A glutamine on one strand of the target sat at the centre of this site, hydrogen-bonded to the backbone of the binder's CDR1 and CDR2. The target was the 16S rRNA methyltransferase RsmD from Mycoplasmopsis synoviae, and the binder was a 126-residue nanobody.

Target sequence: MLRVIAGKYRNRKVNQPSKETTRSTIEKIREAIFSSIAFKLPDKSFLDLFSGSGIWSIEASSRGASQVVGIEKDRKAYKIILENINSIKIDNISIKNIDAMEFIKNNTMVFDFIFIDPPFIRYDYINDSLKFIQENKSLNEDGEIILHTDDYRQVVVPEKLKIYKEKRYGKKFIYFIVWK

Starting nanobody: QVQLVESGGGLVQAGGSLRLSCAASGRTRRIRAMGWFRQAPGKEREIVGAIRWIVGIAYYADSVRGRVTISRDYAQNTVYLQMNSLKPEDTAVYYCAAGRGGASRSLYRASSYDYWGQGTQVTVSS

Predicted complex (target, then binder):
Amino acid sequence: MLRVIAGKYRNRKVNQPSKETTRSTIEKIREAIFSSIAFKLPDKSFLDLFSGSGIWSIEASSRGASQVVGIEKDRKAYKIILENINSIKIDNISIKNIDAMEFIKNNTMVFDFIFIDPPFIRYDYINDSLKFIQENKSLNEDGEIILHTDDYRQVVVPEKLKIYKEKRYGKKFIYFIVWK
Amino acid sequence: QVQLVESGGGLVQAGGSLRLSCAASGRTRRIRAMGWFRQAPGKEREIVGAIRWIVGIAYYADSVRGRVTISRDYAQNTVYLQMNSLKPEDTAVYYCAAGRGGASRSLYRASSYDYWGQGTQVTVSS
């Protein structure tokens, strides 16, 4: 079980799709990310590209994002996310049951924040997502991509994007990526 | 610089239906919400409903709930207002508006919208 850390849904509990161990590191990383963007996030749009439990989508809404889109291809996980959203009565999150790579490859929407945290070892998903975001201009002019990875050496940032901030938590790396 | 053009207004008999459209052009990438407002003669402009542009979730004034539907076509930069079971008191000029969005309460306020269309007349005859 996960917990919303801050905002209007603070301390609400979120059911996980799997029985993976709850990690205090994950909460610490979530707090670090949202603290870093706290000033910018209100009234902005947020894409949770590999939604999983939906906790990133829910935290973003809780902290003032005006519109949140989450992507989750696993039908069981998707239904659990919807149940959590309905039980909390969140009115500004749309979860799509579609493959994340299919979504981002064909995306015509423009987001202020894009969160990328794919399944472990899928560094190809990271690199392809960054490439599609650049090609389709899925990121707003003033927007930021937030990337979570356990191996920074695998990340290839496309020509028109740049990393402007990095945070490290043990073996976990958070990159903040913007247009050049 | 966003330009909004409404269409679909006209004369309709009470009990009838009408669909309004509003096409946005210009710098539309910053649009986060679109709203429908109306102004009857001698009255102040009032909200009909609004839609959050990215997620496509619509919100309605209590006075029209159940009788109207707002939808949007993101690719065409167009918002629609479907009105059913029309009454003479629905007679008004209907305005399309675009803005930043924000909290659900702010979607109902005209001051939350930066761009406005010129309006389209809807007349409901008894």

That glutamine, Gln67, also had binder residues Arg52, Ile54 and Val55 resting against it. Numbering runs sequentially along each chain, not by an antibody scheme. All structures and binding effects here were computed, not measured. Each candidate put swaps into the working design, meaning the best nanobody up to that point.

The first candidate combined p.Arg29Ser and p.Ile57Arg. In CDR1, Arg29 had touched target Val110 and hydrogen-bonded to the Lys137 backbone, while Ile57 in CDR2 lay against target Asn92. The pair was predicted to be affinity-preserving and was not adopted. Ser29 kept target Val110 and bonded to Asn140, and Arg57 leaned on target Asp91, apparently an even trade.

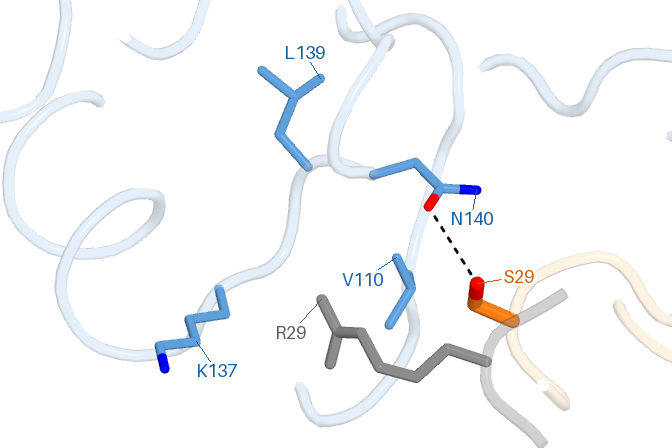
The p.Arg29Ser swap, with the old side chain gray, the new one orange, and target Val110, Lys137 and Asn140 blue. The close-ups each come from a single predicted structure, whose polar contacts are dashed; the text follows the consensus of the predictions, so the two can differ.

Next came p.Val55Pro with p.Tyr59His, both in CDR2. Val55 had touched target Gln67, Val68 and Ser94, and Tyr59 had bonded to the target's Asp91 backbone. This one was a drop, predicted to bind far worse. No reliable pose emerged. Proline lacks a backbone NH and may have disrupted the bonding to Gln67, though neither swap was isolated.

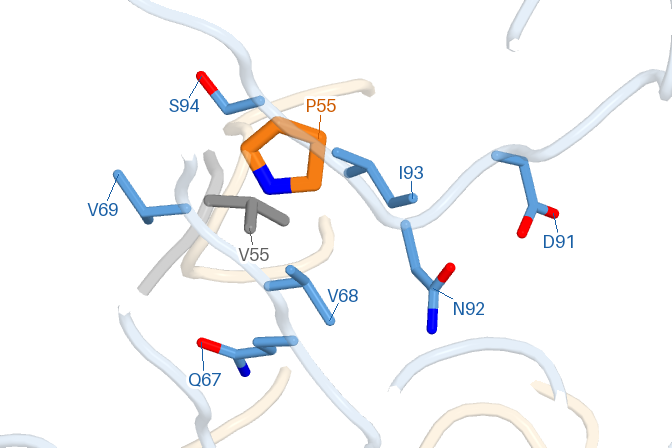
The p.Val55Pro swap near target Gln67, Val68 and Ser94.

Another candidate paired p.Arg29Ile, beside target Val110, with p.Arg52Ser. Arg52 had bonded to the target's Ser66 backbone and lain across Gln67 and Asn92. On evaluation, predicted binding was far weaker than the working design's. The nanobody could not be placed with confidence, leaving no contacts to explain the loss.

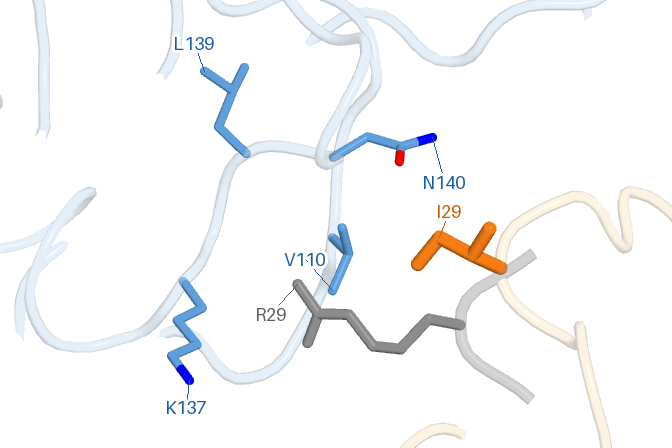
The p.Arg29Ile swap beside target Val110 and Lys137.

The swaps p.Ile54Asp and p.Tyr59Gln replaced the isoleucine nestled against target Gln67 and Phe111 and the tyrosine bonded to target Asp91. Their computed effect on binding was strongly negative. The pose was uncertain, but burying a carboxylate beside a phenylalanine would plausibly be costly, and the Tyr59 swap may have contributed.

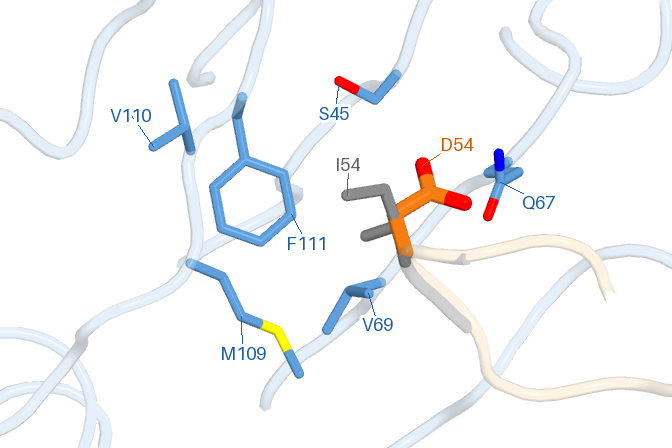
The p.Ile54Asp variant laid onto the earlier pose, near target Gln67 and Phe111.

In CDR3, p.Ser104Ile replaced a serine hydrogen-bonded to target Asp91. With it, the modelled binder held the target about as firmly, so the working design stood. Ile104 rested against the same aspartate, perhaps making up for the lost bond.

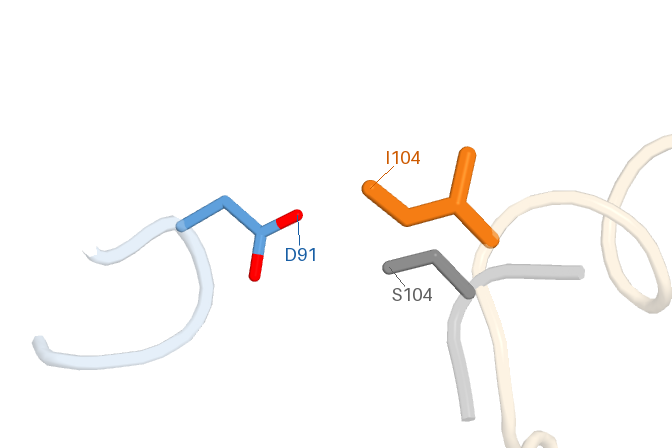
The p.Ser104Ile swap beside target Asp91.

Then p.Arg52Asn and p.Tyr59His changed the residues that had bonded to the target backbone at Ser66 and Asp91. The prediction classed this variant as sharply affinity-lowering. It gave no trustworthy pose. Shorter polar side chains may have fallen short of those partners without offering useful packing in return.

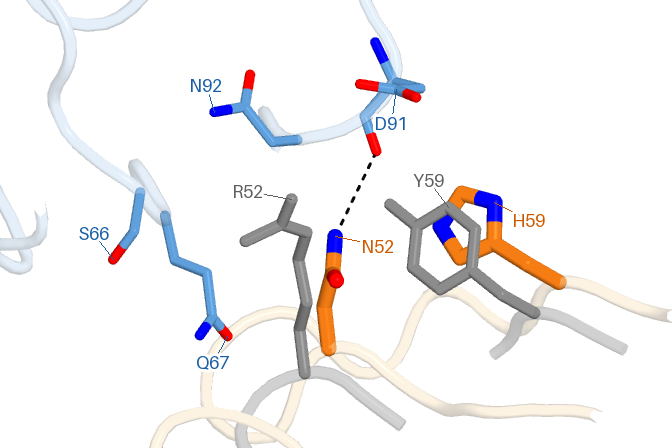
The p.Arg52Asn and p.Tyr59His swaps near target Ser66, Gln67 and Asp91.

The next pair was p.Arg32Tyr and p.Tyr59Arg. Arg32 in CDR1 had formed a salt bridge with target Asp112, and Tyr59 had its bond to target Asp91. The predicted verdict was no real gain or loss, and neither was kept. Tyr32 hydrogen-bonded to Asp112 and retained the backbone bond to target Gln67, while Arg59 only grazed Asp91. Binder Arg30 gained a salt bridge to Asp112 and binder Ile54 reached target Met109, which may have compensated.

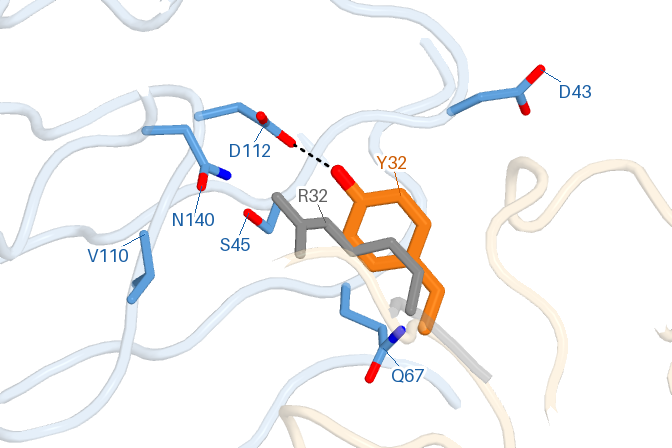
The p.Arg32Tyr swap near target Gln67 and Asp112.

On its own, p.Arg52Leu replaced the arginine that spanned target Ser66, Gln67 and Asn92. When evaluated, this binder was predicted to bind more strongly, and it became the working design. Leu52 gave up the Ser66 hydrogen bond but still lay against Gln67 and Asn92. Arginine's nonpolar stem was probably the useful part, something leucine could supply and the earlier serine and asparagine could not.

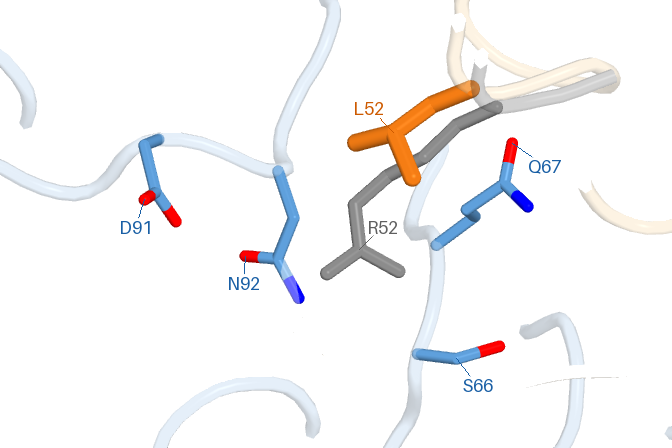
The p.Arg52Leu swap among target Ser66, Gln67 and Asn92.

On that background came p.Ile54Phe and p.Tyr59Thr, at the positions touching target Gln67 and Phe111, and target Asp91, respectively. The effect on predicted binding was heavily negative. Phe54 added contacts with target Ser45, Met109 and Val110, but Thr59 made no lasting contact and binder Ile57 left target Asn92. The larger ring may have displaced the loop, or threonine may have been too short.

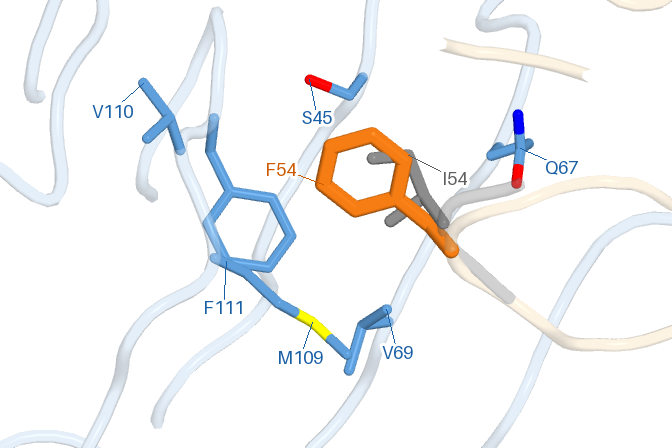
The p.Ile54Phe swap among target Ser45, Gln67, Met109 and Phe111.

The swaps p.Gly101Ser and p.Ala103Leu altered CDR3 residues that had no stable hold on the target. With them, the binder was predicted to grip far more firmly, and both were carried forward. Ser101 hydrogen-bonded to target Asp43, Leu103 settled against it, and the binder's Gly102 backbone bonded to it too. This new anchor seemingly outweighed the loss of binder Ser104's bond to target Asp91.

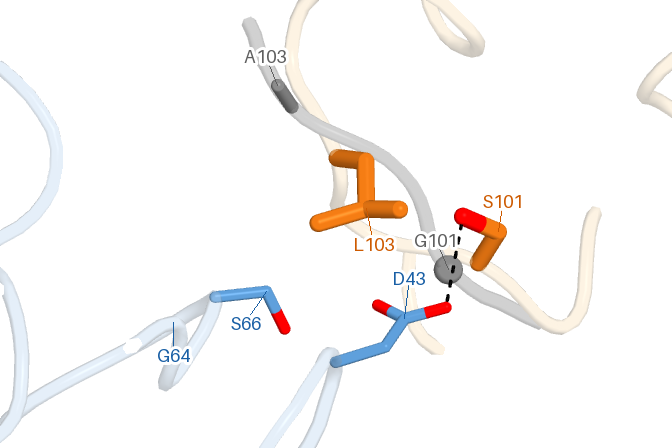
The p.Gly101Ser and p.Ala103Leu swaps near target Asp43, Gly64 and Ser66.

Then p.Ser104Ile returned, now replacing a serine with no regular partner. It was annotated as affinity-lowering in the prediction. Ile104 again met target Asp91, but binder Val55 lost target Val68 and binder Ile57 lost target Asn92. A swap tolerated earlier thus seemed to disturb CDR2 once CDR3 had changed.

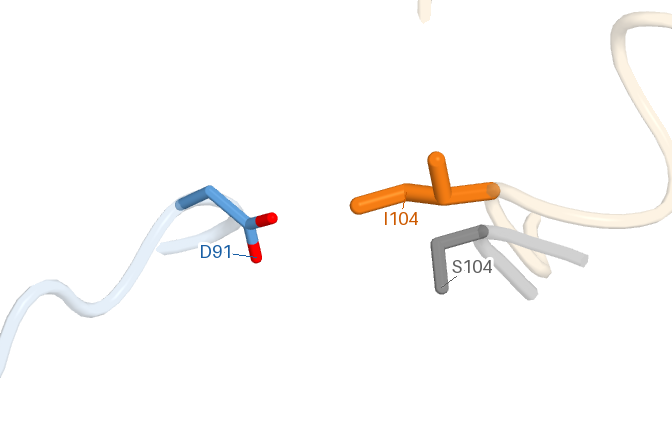
The p.Ser104Ile swap with target Asp91.

The following candidate joined p.Val55Ile to p.Ile57Pro. Val55 had sat against target Gln67, Val68 and Ser94, and Ile57 against target Asn92. It was a drop, with far worse computed binding. Ile55 traded Val68 for Asn92, and Pro57 found no steady partner. Binder Leu52 also lost Asn92, and binder Tyr59 its bond to target Asp91, suggesting a distorted loop.

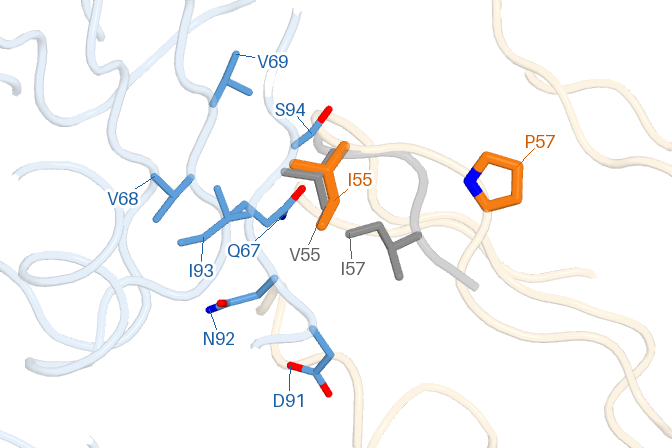
The p.Val55Ile and p.Ile57Pro swaps near target Gln67, Asp91 and Asn92.

Taken alone, p.Val55Ile enlarged the side chain facing target Val68 and Ser94 by one carbon. Evaluation predicted weaker binding than the working design's. Ile55 again moved onto target Asn92, and binder Ile57 lost its contact there, so the two isoleucines may have competed for space.

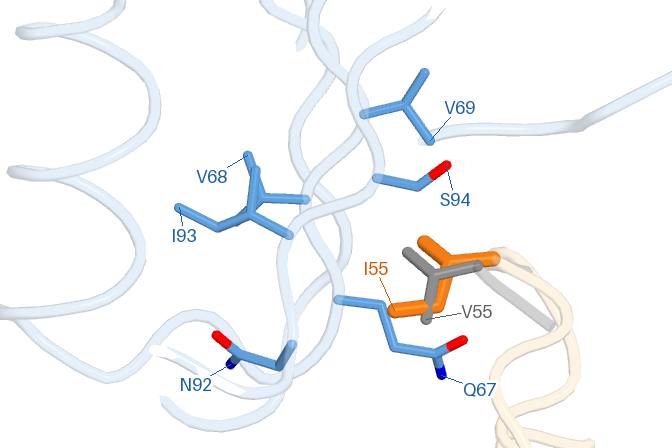
The p.Val55Ile swap near target Val68, Asn92 and Ser94.

Next, the same p.Val55Ile was paired with p.Arg100Leu, at a CDR3 arginine that had only brushed target Asp43. The predicted effect on binding was strongly negative. Leu100 made no consistent contact, and binder Leu52 and Ile57 both left target Asn92. Since the fall exceeded that of p.Val55Ile alone, Arg100 may have helped through its charge or by supporting the loop.

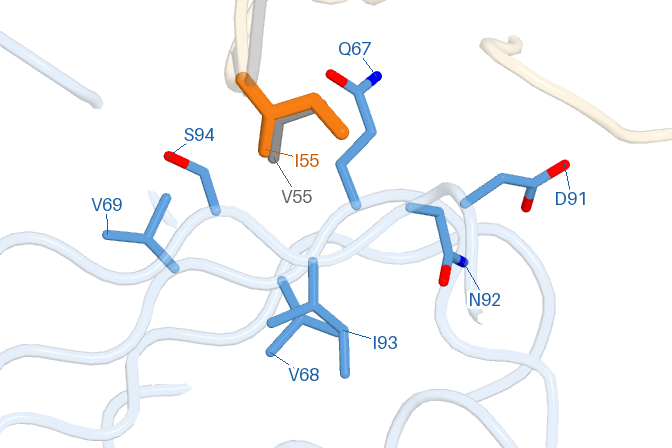
The p.Val55Ile swap among target Gln67, Asp91, Asn92 and Ser94.

In CDR1, p.Arg29Gln and p.Arg30Ala removed two positive charges. By then Arg29 had a hydrogen bond to target Asn140 and a salt bridge to Glu141, and Arg30 a salt bridge to target Asp142. With both swaps, the modelled binder held on about as firmly, and the working design stayed. Neither new residue engaged the target steadily. Those salt bridges probably added little, as is common where water competes for the charges.

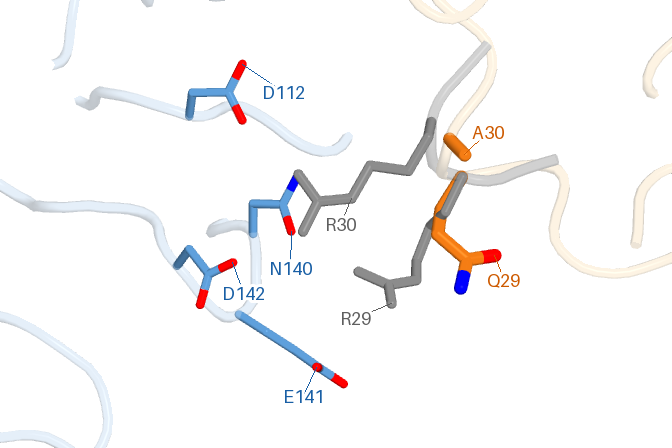
The p.Arg29Gln and p.Arg30Ala swaps near target Asn140, Glu141 and Asp142.

The single swap p.Ser101Ala removed the hydroxyl bonded to target Asp43. The variant was predicted to be severely affinity-lowering. Ala101 scarcely reached the aspartate. Because binder Leu103 was still present, this pointed to the serine's hydrogen bond as a major part of the CDR3 anchor.

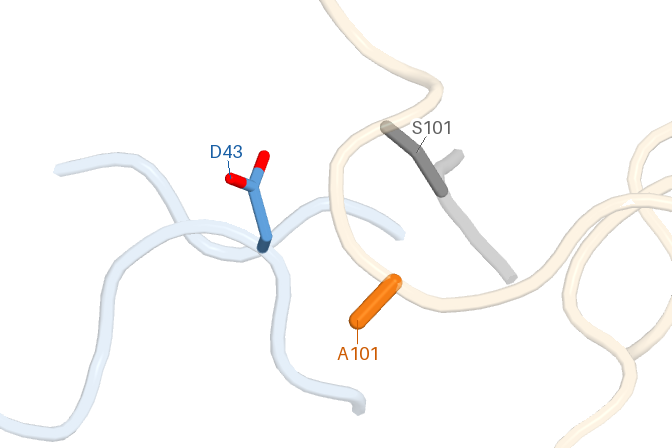
The p.Ser101Ala swap beside target Asp43.

Another single swap, p.Ile54Gly, removed the side chain lying against target Gln67 and Phe111. This was a drop, expected to bind far worse. The pose shifted, with Gly54 bonding backbone to backbone with target Val110 and binder Val55 moving onto Phe111, while binder Arg32 lost its backbone bond to Gln67. Isoleucine's shape had likely kept the loop in register.

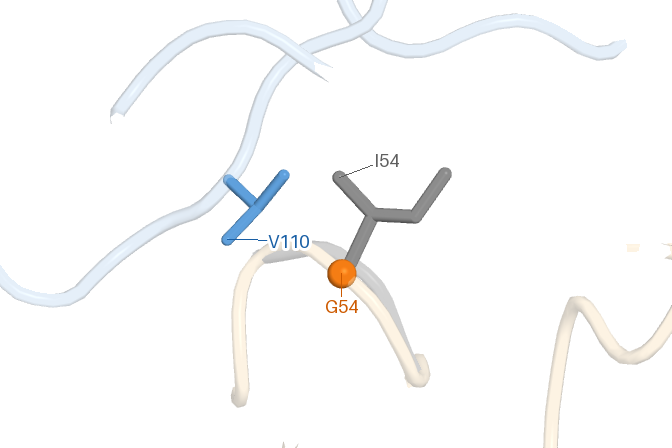
The p.Ile54Gly swap near target Val110, with the old binder laid onto the new pose.

Then p.Val55Ile was combined with p.Ile57Lys, where valine had touched target Gln67, Val68 and Ser94 and isoleucine had touched target Asn92. On evaluation, this binder was predicted to bind more strongly, and it became the working design. Ile55 took over Asn92 as binder Leu52 let go, and Lys57 bonded to the target's Asp91 backbone in place of binder Tyr59. Binder Arg29 also gained a bond to the target's Leu139 backbone. Lysine probably relieved the competition for Asn92 by reaching a different partner, though it was never tried alone.

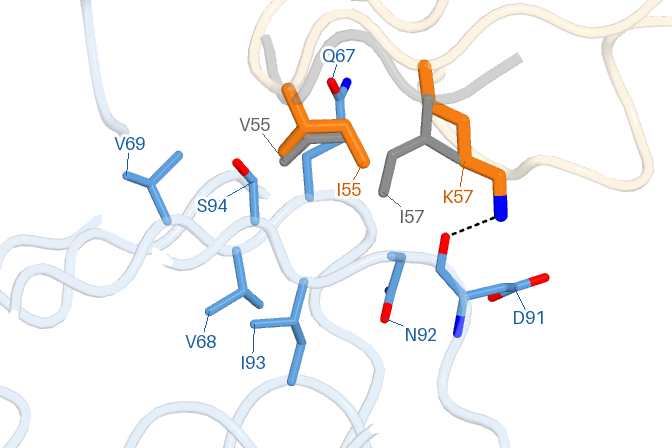
The p.Val55Ile and p.Ile57Lys swaps near target Gln67, Asp91, Asn92 and Ser94.

That candidate was the best overall, carrying p.Arg52Leu, p.Val55Ile, p.Ile57Lys, p.Gly101Ser and p.Ala103Leu. Its interface was modelled with confidence, and its predicted binding was far better than the starting nanobody's.

Final sequence: QVQLVESGGGLVQAGGSLRLSCAASGRTRRIRAMGWFRQAPGKEREIVGAILWIIGKAYYADSVRGRVTISRDYAQNTVYLQMNSLKPEDTAVYYCAAGRSGLSRSLYRASSYDYWGQGTQVTVSS

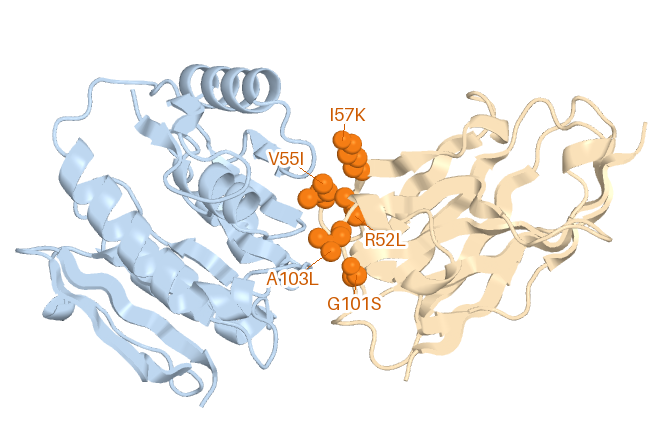
The final complex, with the target pale blue, the binder pale orange, and side chains that differ from the start as orange spheres.

Overall, the predictions favored a binder that held target Gln67 through the backbone of positions 32 and 53 to 55, with medium-sized aliphatic side chains around it: leucine at 52, and isoleucine at 54 against target Phe111. Position 55 preferred valine when 57 was isoleucine, while Ile55 paid off only alongside Lys57. They also favored a CDR3 anchor on target Asp43, with a serine hydroxyl at 101 and Leu103 beside it, although the leucine's own share was never isolated. The binder's charges at 29, 30 and 32 looked negotiable.

The predictions argued against glycine at binder position 54, alanine at 101, and isoleucine at 104 once CDR3 was anchored. With less certainty, because these came in pairs, they also disfavored proline in CDR2, small polar residues at 52, a charged or aromatic residue at 54, leucine at 100, and shorter replacements for Tyr59.